The starting design was a 67-residue helical minibinder that lay against a largely hydrophobic patch on the flavin prenyltransferase UbiX.

Target sequence: MRLIIGISGASGTIYAVKLLEALKDMNVETHLIITKTAEEILNFENELSKEDLKKLANQFYEENDLKALITSGSYKTDGMIIIPCSMKTLAGIALGYSSNLILRAADVTLKEKRPLILVVRETPLNLIHLENMVKAAKAGAIIFPASPAFYHKPKTINDLVNYIVGKILSLFNLDYKFKVEWKGFEK

Starting binder sequence: SPPMTADERYAEALRRLGGHPSLATIAMFLSDQYEAEAVAEGFEADEVTLEKFERAARLVQELIARS

The predicted pose of the binder on its target:
């Protein structure tokens, strides 16, 4: 299995970290792109660098590498996950404005009718955000909110993150067993 | 009649929005936002949940109809 993972400039970069860790443990081939803004947020939220995430992926691409294999529909993938998906990235998808590698790969993914998962984390939403989500959904993207489902009541931040990542993996028929670990996420 | 659960509201949104899961999810996302805004104004969540769901589902249907 081969998946493209895009990390764009929104809060919740921990979801991307946990997703990449799970995919690595499952031996899924990952092709990673991270925006400059997402690198800054990753460092602020998790004290991690781009280099730390490159170790979790099989391939890494700079966001301006428009010659990458993943810009070609003939380079087969099983889908793409943008986690988190910024409102700027969503707008680019909704309007077909493919200014960077994440957006180019997303365009190819939609064109080839492969799953495109947009993990959105924006509150409050304005009318423009909603219109862009509707446009992207009609184009075949899967809108996936990075918040607890109404059917699940997580006890900790780690439980919430594992629930969301587990649900994303299930869209690709992957069943990942998370370990119960104590992490220093408390302040 | 008993109040609609979150599962029942999602199923209803799905039915109204042509069976499209992402559109139903957008409706639920917006409904939660409307409810949170009402709670911030002093309303009880249980009192407004259905009204805010109806408003959210209607707006998403309108956005689909215009495109």
């Amino acid at each position: 299995m081969r998946l493209i993972i895009g990390i764009s400039g929104a809060s919740g970069t921990i979801y991307a970290v946990k997703l990449l860790e799970a995919l690595k443990d499952m031996n899924v081939e990952t092709h990673l792109i991270i925006t400059k803004t997402a690198e800054e947020i990753l460092n602020f939220e998790n004290e991690l660098s781009k280099e730390d995430l490159k170790k979790l992926a099989n391939q890494f691409y700079e966001e301006n590498d428009l010659k990458a294999l993943i810009t070609s529909g003939s380079y087969k993938t099983d889908g793409m996950i943008i986690i988190p998906c910024s409102m700027k990235t969503l707008a680019g998808i909704a309007l077909g404005y493919s200014s960077n590698l994440i957006l180019r790969a997303a365009d190819v993914t939609l064109k080839e009718k492969r799953p495109l998962i947009l993990v959105v984390r924006e509150t409050p939403l304005n009318l423009i955000h909603l219109e862009n989500m509707v446009k992207a959904a009609k184009a075949g993207a899967i809108i996936f909110p990075a918040s607890p489902a109404f059917y699940h009541k997580p006890k900790t931040i780690n439980d919430l993150v594992n629930y969301i990542v587990g649900k994303i993996l299930s869209l690709f028929n992957l069943d990942y067993k998370f370990k119960v670990e104590w992490k220093g996420f408390e302040k | 009649s008993p109040p609609m659960t979150a599962d029942e509201r999602y199923a209803e949104a799905l039915r109204r929005l042509g069976g499209h899961p992402s559109l139903a999810t957008i409706a639920m996302f917006l409904s939660d936002q409307y409810e949170a805004e009402a709670v911030a104004e002093g309303f009880e969540a249980d009192e407004v949940t259905l009204e805010k769901f109806e408003r959210a589902a209607r707006l998403v249907q309108e956005l689909i109809a215009r495109s």

The binder's second helix supplied most of the interface. Its Leu23, Ile26, Phe29 and Leu30 covered a surface that included target Leu125, Leu130, Met133 and Val134, joined by Leu63 from the third helix. Around them, binder His20, Ser22 and Gln33 hydrogen-bonded to the target's backbone. All structures and outcomes here were computed, not measured.

In the first trial, Leu30 to Met with Gln33 to Val was predicted to weaken binding relative to the template, meaning the best design so far. Leu30 had rested on target Leu130, while Gln33 had lain against target Pro124 and Leu125 and bonded to the latter's backbone. Valine's side chain cannot form that bond, a plausible cost, but the variant could not be placed reliably and neither mutation was tested alone.

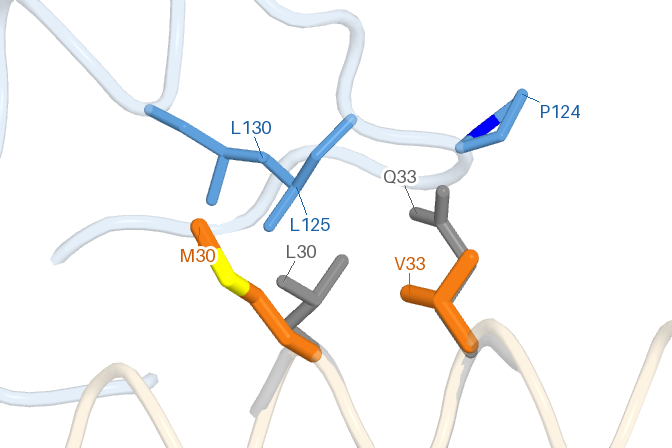
Leu30 to Met and Gln33 to Val are overlaid on the template's pose, with old side chains gray, new ones orange, and target Pro124, Leu125 and Leu130 blue. The close-ups each come from a single predicted structure, whose polar contacts are dashed; the text follows the consensus of the predictions, so the two can differ.

The affinity of the variant with Ser22 to Arg and Leu59 to Val was estimated to be far lower than the template's. Ser22 had hydrogen-bonded to the backbone of target Ile143, whereas Leu59 only grazed target Leu130. The new arrangement was uncertain, but arginine may have been too long for a site so close to the target's strand.

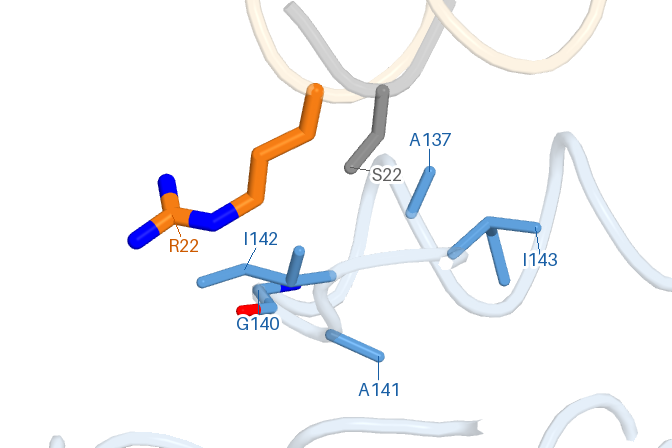
Ser22 to Arg is shown near target Ala141, Ile142 and Ile143.

After Asp7 to Glu and His20 to Asn, the modelled binder likely bound much more loosely. Asp7 had made no lasting target contact, but His20, in a loop, had leaned on target Ala137 and bonded to its backbone. The shorter asparagine perhaps could not do both, though no dependable structure emerged to show it.

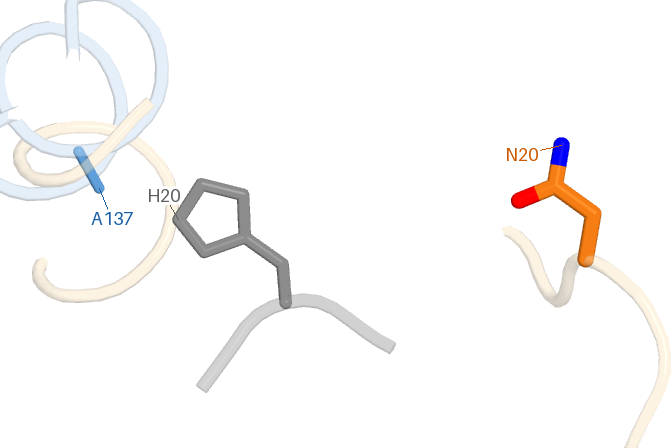
His20 to Asn is overlaid on the template's pose beside target Ala137.

When it came to Ile26 to Val, predicted binding got much worse. Ile26 had nestled among target Met133, Val134 and Ile143, and the variant found no clear seat. Valine is just one carbon smaller, which suggested that this hydrophobic hollow needed to be fully occupied.

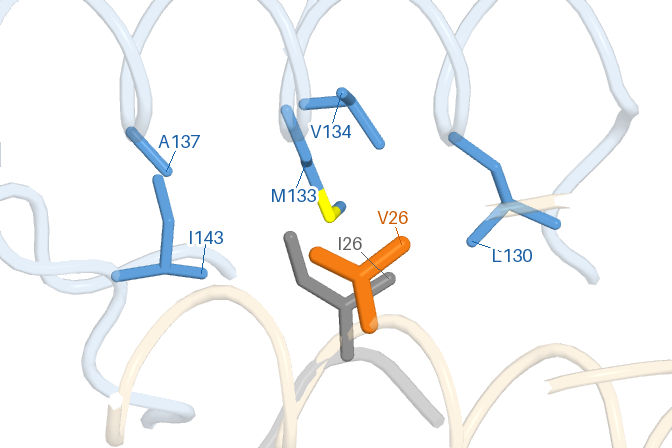
Ile26 to Val is shown among target Met133, Val134 and Ile143.

For Ala6 to Arg with Ile64 to Val, binding was expected to rise sharply. In the first helix, Arg6 just reached target Phe150, where alanine had made no regular contact. In the third, Val64 brushed target Val134 and Lys138, as isoleucine had. Such faint contacts did not explain the gain or single out either mutation. Both entered the template.

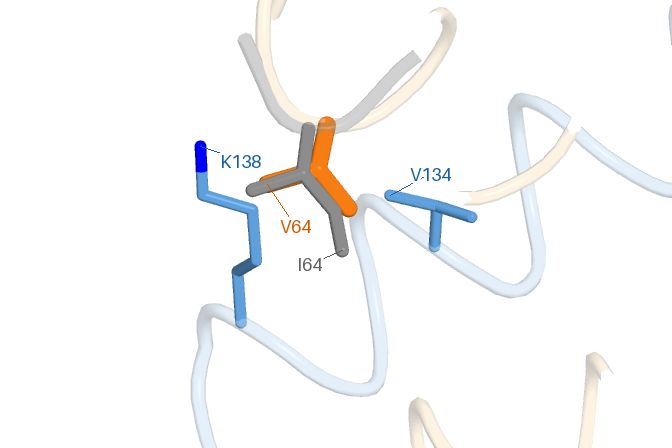
Ile64 to Val is shown beside target Val134 and Lys138.

Met28 to Trp with Asp32 to Val was predicted to weaken binding greatly. Met28 had lain against target Phe150, and Asp32 had skimmed that residue and Ala149. The variant's position was unresolved. A rigid tryptophan may have fitted less well than flexible methionine, or losing the aspartate may have mattered.

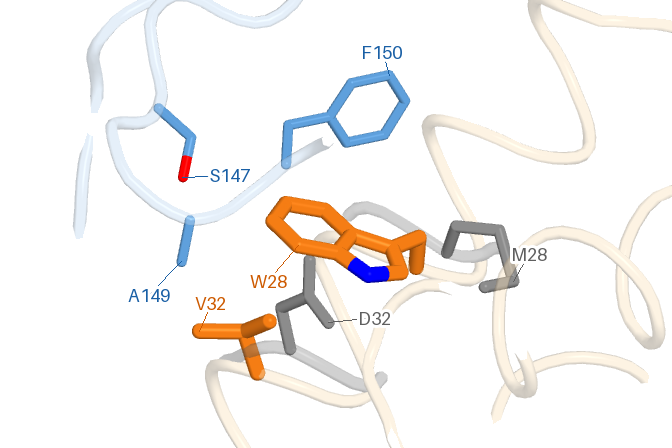
Met28 to Trp and Asp32 to Val are shown near target Ala149 and Phe150.

With Leu63 to Glu and Arg66 to His, estimated affinity was far below the template's. Leu63 had contacted target Leu127, Leu130, Glu131 and Val134, and Arg66 had formed a salt bridge with Glu131. No reliable complex resulted, possibly because the pair brought a negative charge toward that glutamate and its nonpolar neighbors while removing its positive partner.

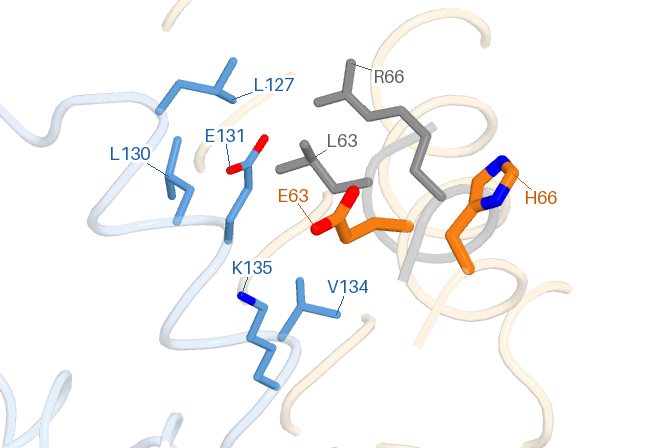
Leu63 to Glu and Arg66 to His are shown with target Leu127, Leu130, Glu131 and Val134.

After Asp32 to Asn and Ala45 to Gly, the binder was expected to bind far more loosely. Asn32 lost the aspartate's light touch on target Ala149 and Phe150, and position 45 had no consistent contact before or after. That explained little of the drop. Glycine may have destabilized the third helix, or the aspartate's charge may have been useful.

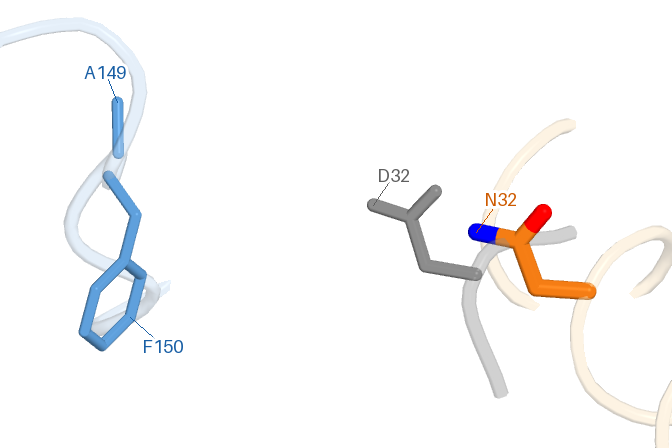
Asp32 to Asn is shown near target Ala149 and Phe150.

As for Leu30 to Lys, computed binding got much worse. Leucine had covered target Leu130, and with lysine the binder had no well-defined placement. The likely reason was the cost of stripping water from a charged group at a hydrophobic surface.

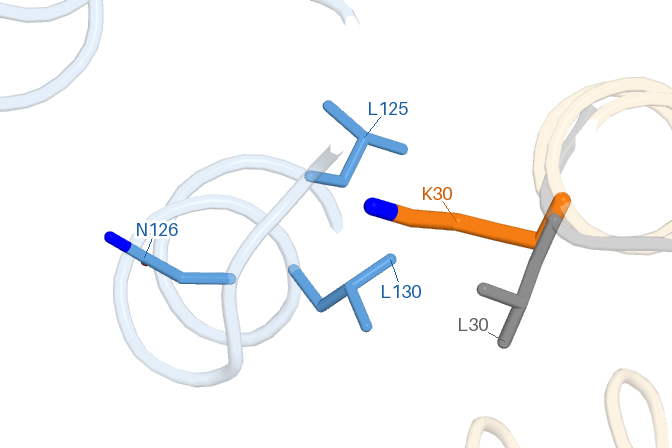
Leu30 to Lys is overlaid on the template's pose near target Leu125, Asn126 and Leu130.

For Phe29 to Tyr with Leu63 to Lys, binding was expected to fall steeply. Phe29 had sat among target Val120, Thr123, Leu125, Met133 and Pro145, and Leu63 against the target helix bearing Leu130. Each mutation added a polar group to a mostly nonpolar site, so either could have been responsible, and the variant's structure was too uncertain to decide.

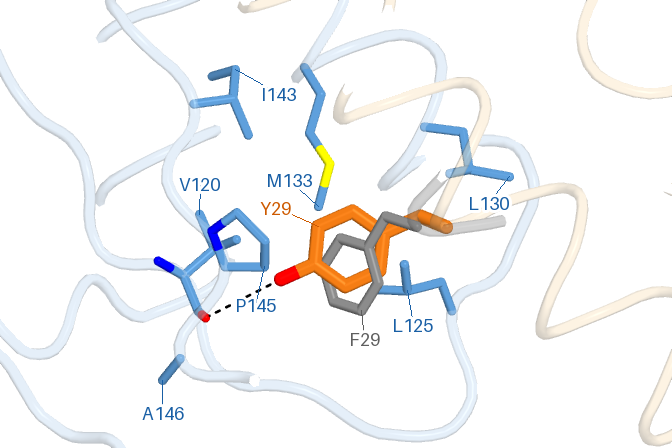
Phe29 to Tyr is shown among target Val120, Leu125, Met133 and Pro145.

In the next trial, Leu30 to Gly greatly weakened predicted binding. Glycine left no side chain to meet target Leu130, and the binder did not settle convincingly. Lost packing and a floppier second helix were both plausible causes.

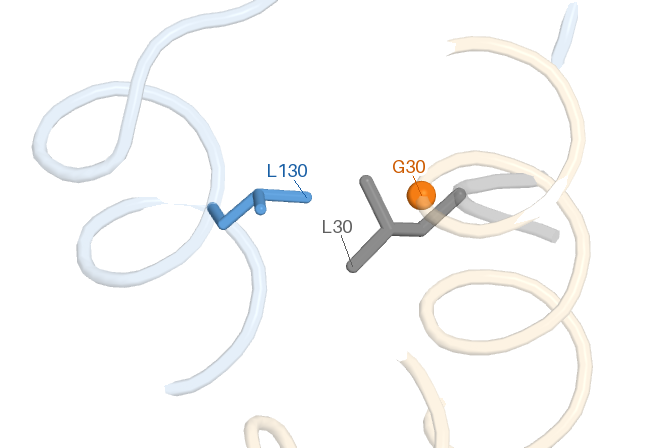
Leu30 to Gly is shown opposite target Leu130.

The Glu37 to Gln variant's affinity was estimated to be close to the template's. A glancing contact with target Pro124 disappeared. Elsewhere, binder Arg6 gained a hydrogen bond to the backbone of target Ala149 and Phe29 reached target Phe150, while Arg66 lost its salt bridge to target Glu131. These shifts may have cancelled, and the mutation was not kept.

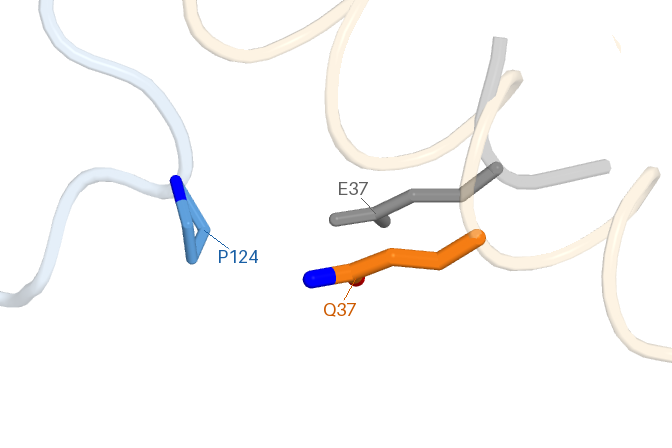
Glu37 to Gln is shown near target Pro124.

After Phe29 to Lys and Leu30 to Arg, the modelled binder likely held on far more loosely. The original pair had covered hydrophobic target residues including Val120, Leu125, Leu130 and Met133. The variant had no trustworthy fit, consistent with the difficulty of burying two adjacent positive charges.

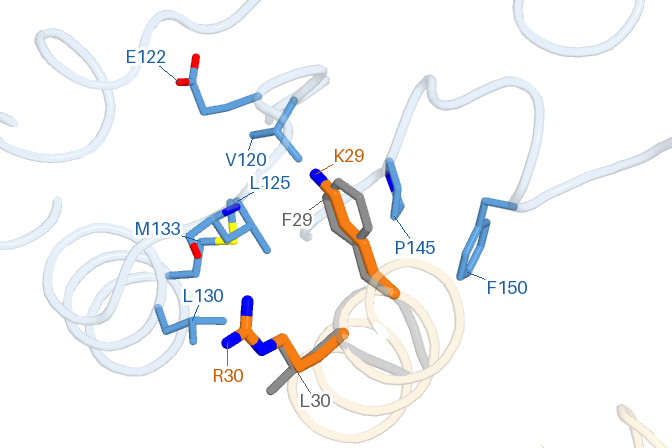
Phe29 to Lys and Leu30 to Arg are overlaid on the template's pose near target Val120, Leu125, Leu130 and Met133.

When it came to Thr49 to Gln with Val60 to Ile, predicted binding got better. Both lay in the third helix, where position 49 made no persistent target contact in either form. Ile60 kept valine's slight contact with target Val134 and also brushed Leu130. The extra reach may have helped, as may glutamine's greater preference for helices. Both mutations were carried forward.

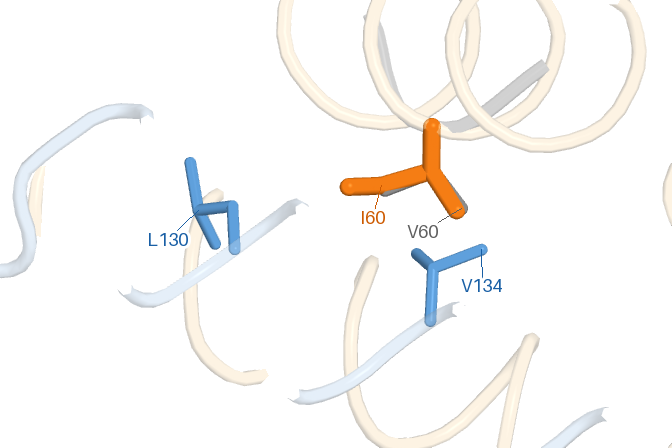
Val60 to Ile is shown beside target Leu130 and Val134.

For Phe29 to Met, binding was expected to rise. Methionine retained the ring's contacts with target Val120, Leu125, Met133 and Pro145 and added Phe150. A flexible chain, lacking tyrosine's hydroxyl or lysine's charge, perhaps followed this nonpolar pocket more closely. The mutation was kept.

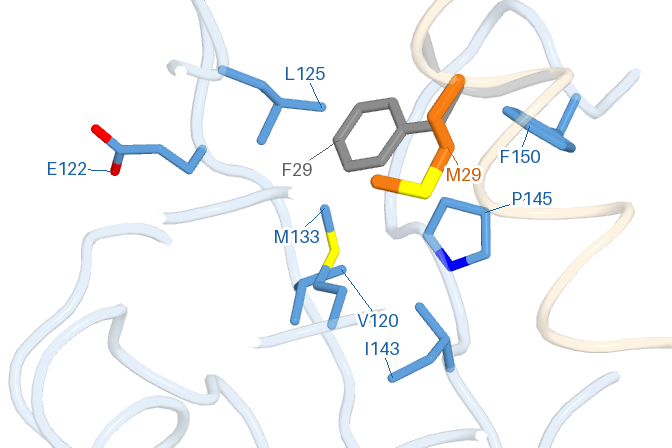
Phe29 to Met is shown among target Val120, Leu125, Met133, Pro145 and Phe150.

The best design overall thus combined Ala6 to Arg, Phe29 to Met, Thr49 to Gln, Val60 to Ile and Ile64 to Val. It was predicted to bind far better than the start, through a confidently modelled interface.

Final binder sequence: SPPMTRDERYAEALRRLGGHPSLATIAMMLSDQYEAEAVAEGFEADEVQLEKFERAARLIQELVARS

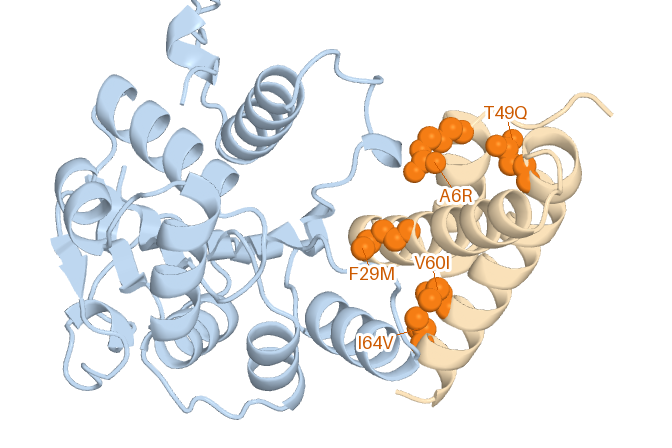
The final complex is shown with the target pale blue, the binder pale orange, and side chains that differ from the start as orange spheres.

For this target, the predictions favored a hydrophobic binder face: isoleucine rather than valine at 26, methionine over phenylalanine at 29, and leucines at 30 and 63, with Leu23, Thr25 and Met28 extending the packing. At the rim, His20, Ser22 and Gln33 supplied hydrogen bonds to the target's backbone, while Ser67 and the backbone of Val64 bonded to target Lys138. Arg6 with Val64, and Gln49 with Ile60, were favored as pairs, their separate roles unknown. The predictions argued against shrinking the side chains at 26 and 30 or placing a charge at 30. Less directly, through paired mutations, they also disfavored polar or charged groups at 29 and 63, and replacing His20, Ser22, Asp32 or Gln33.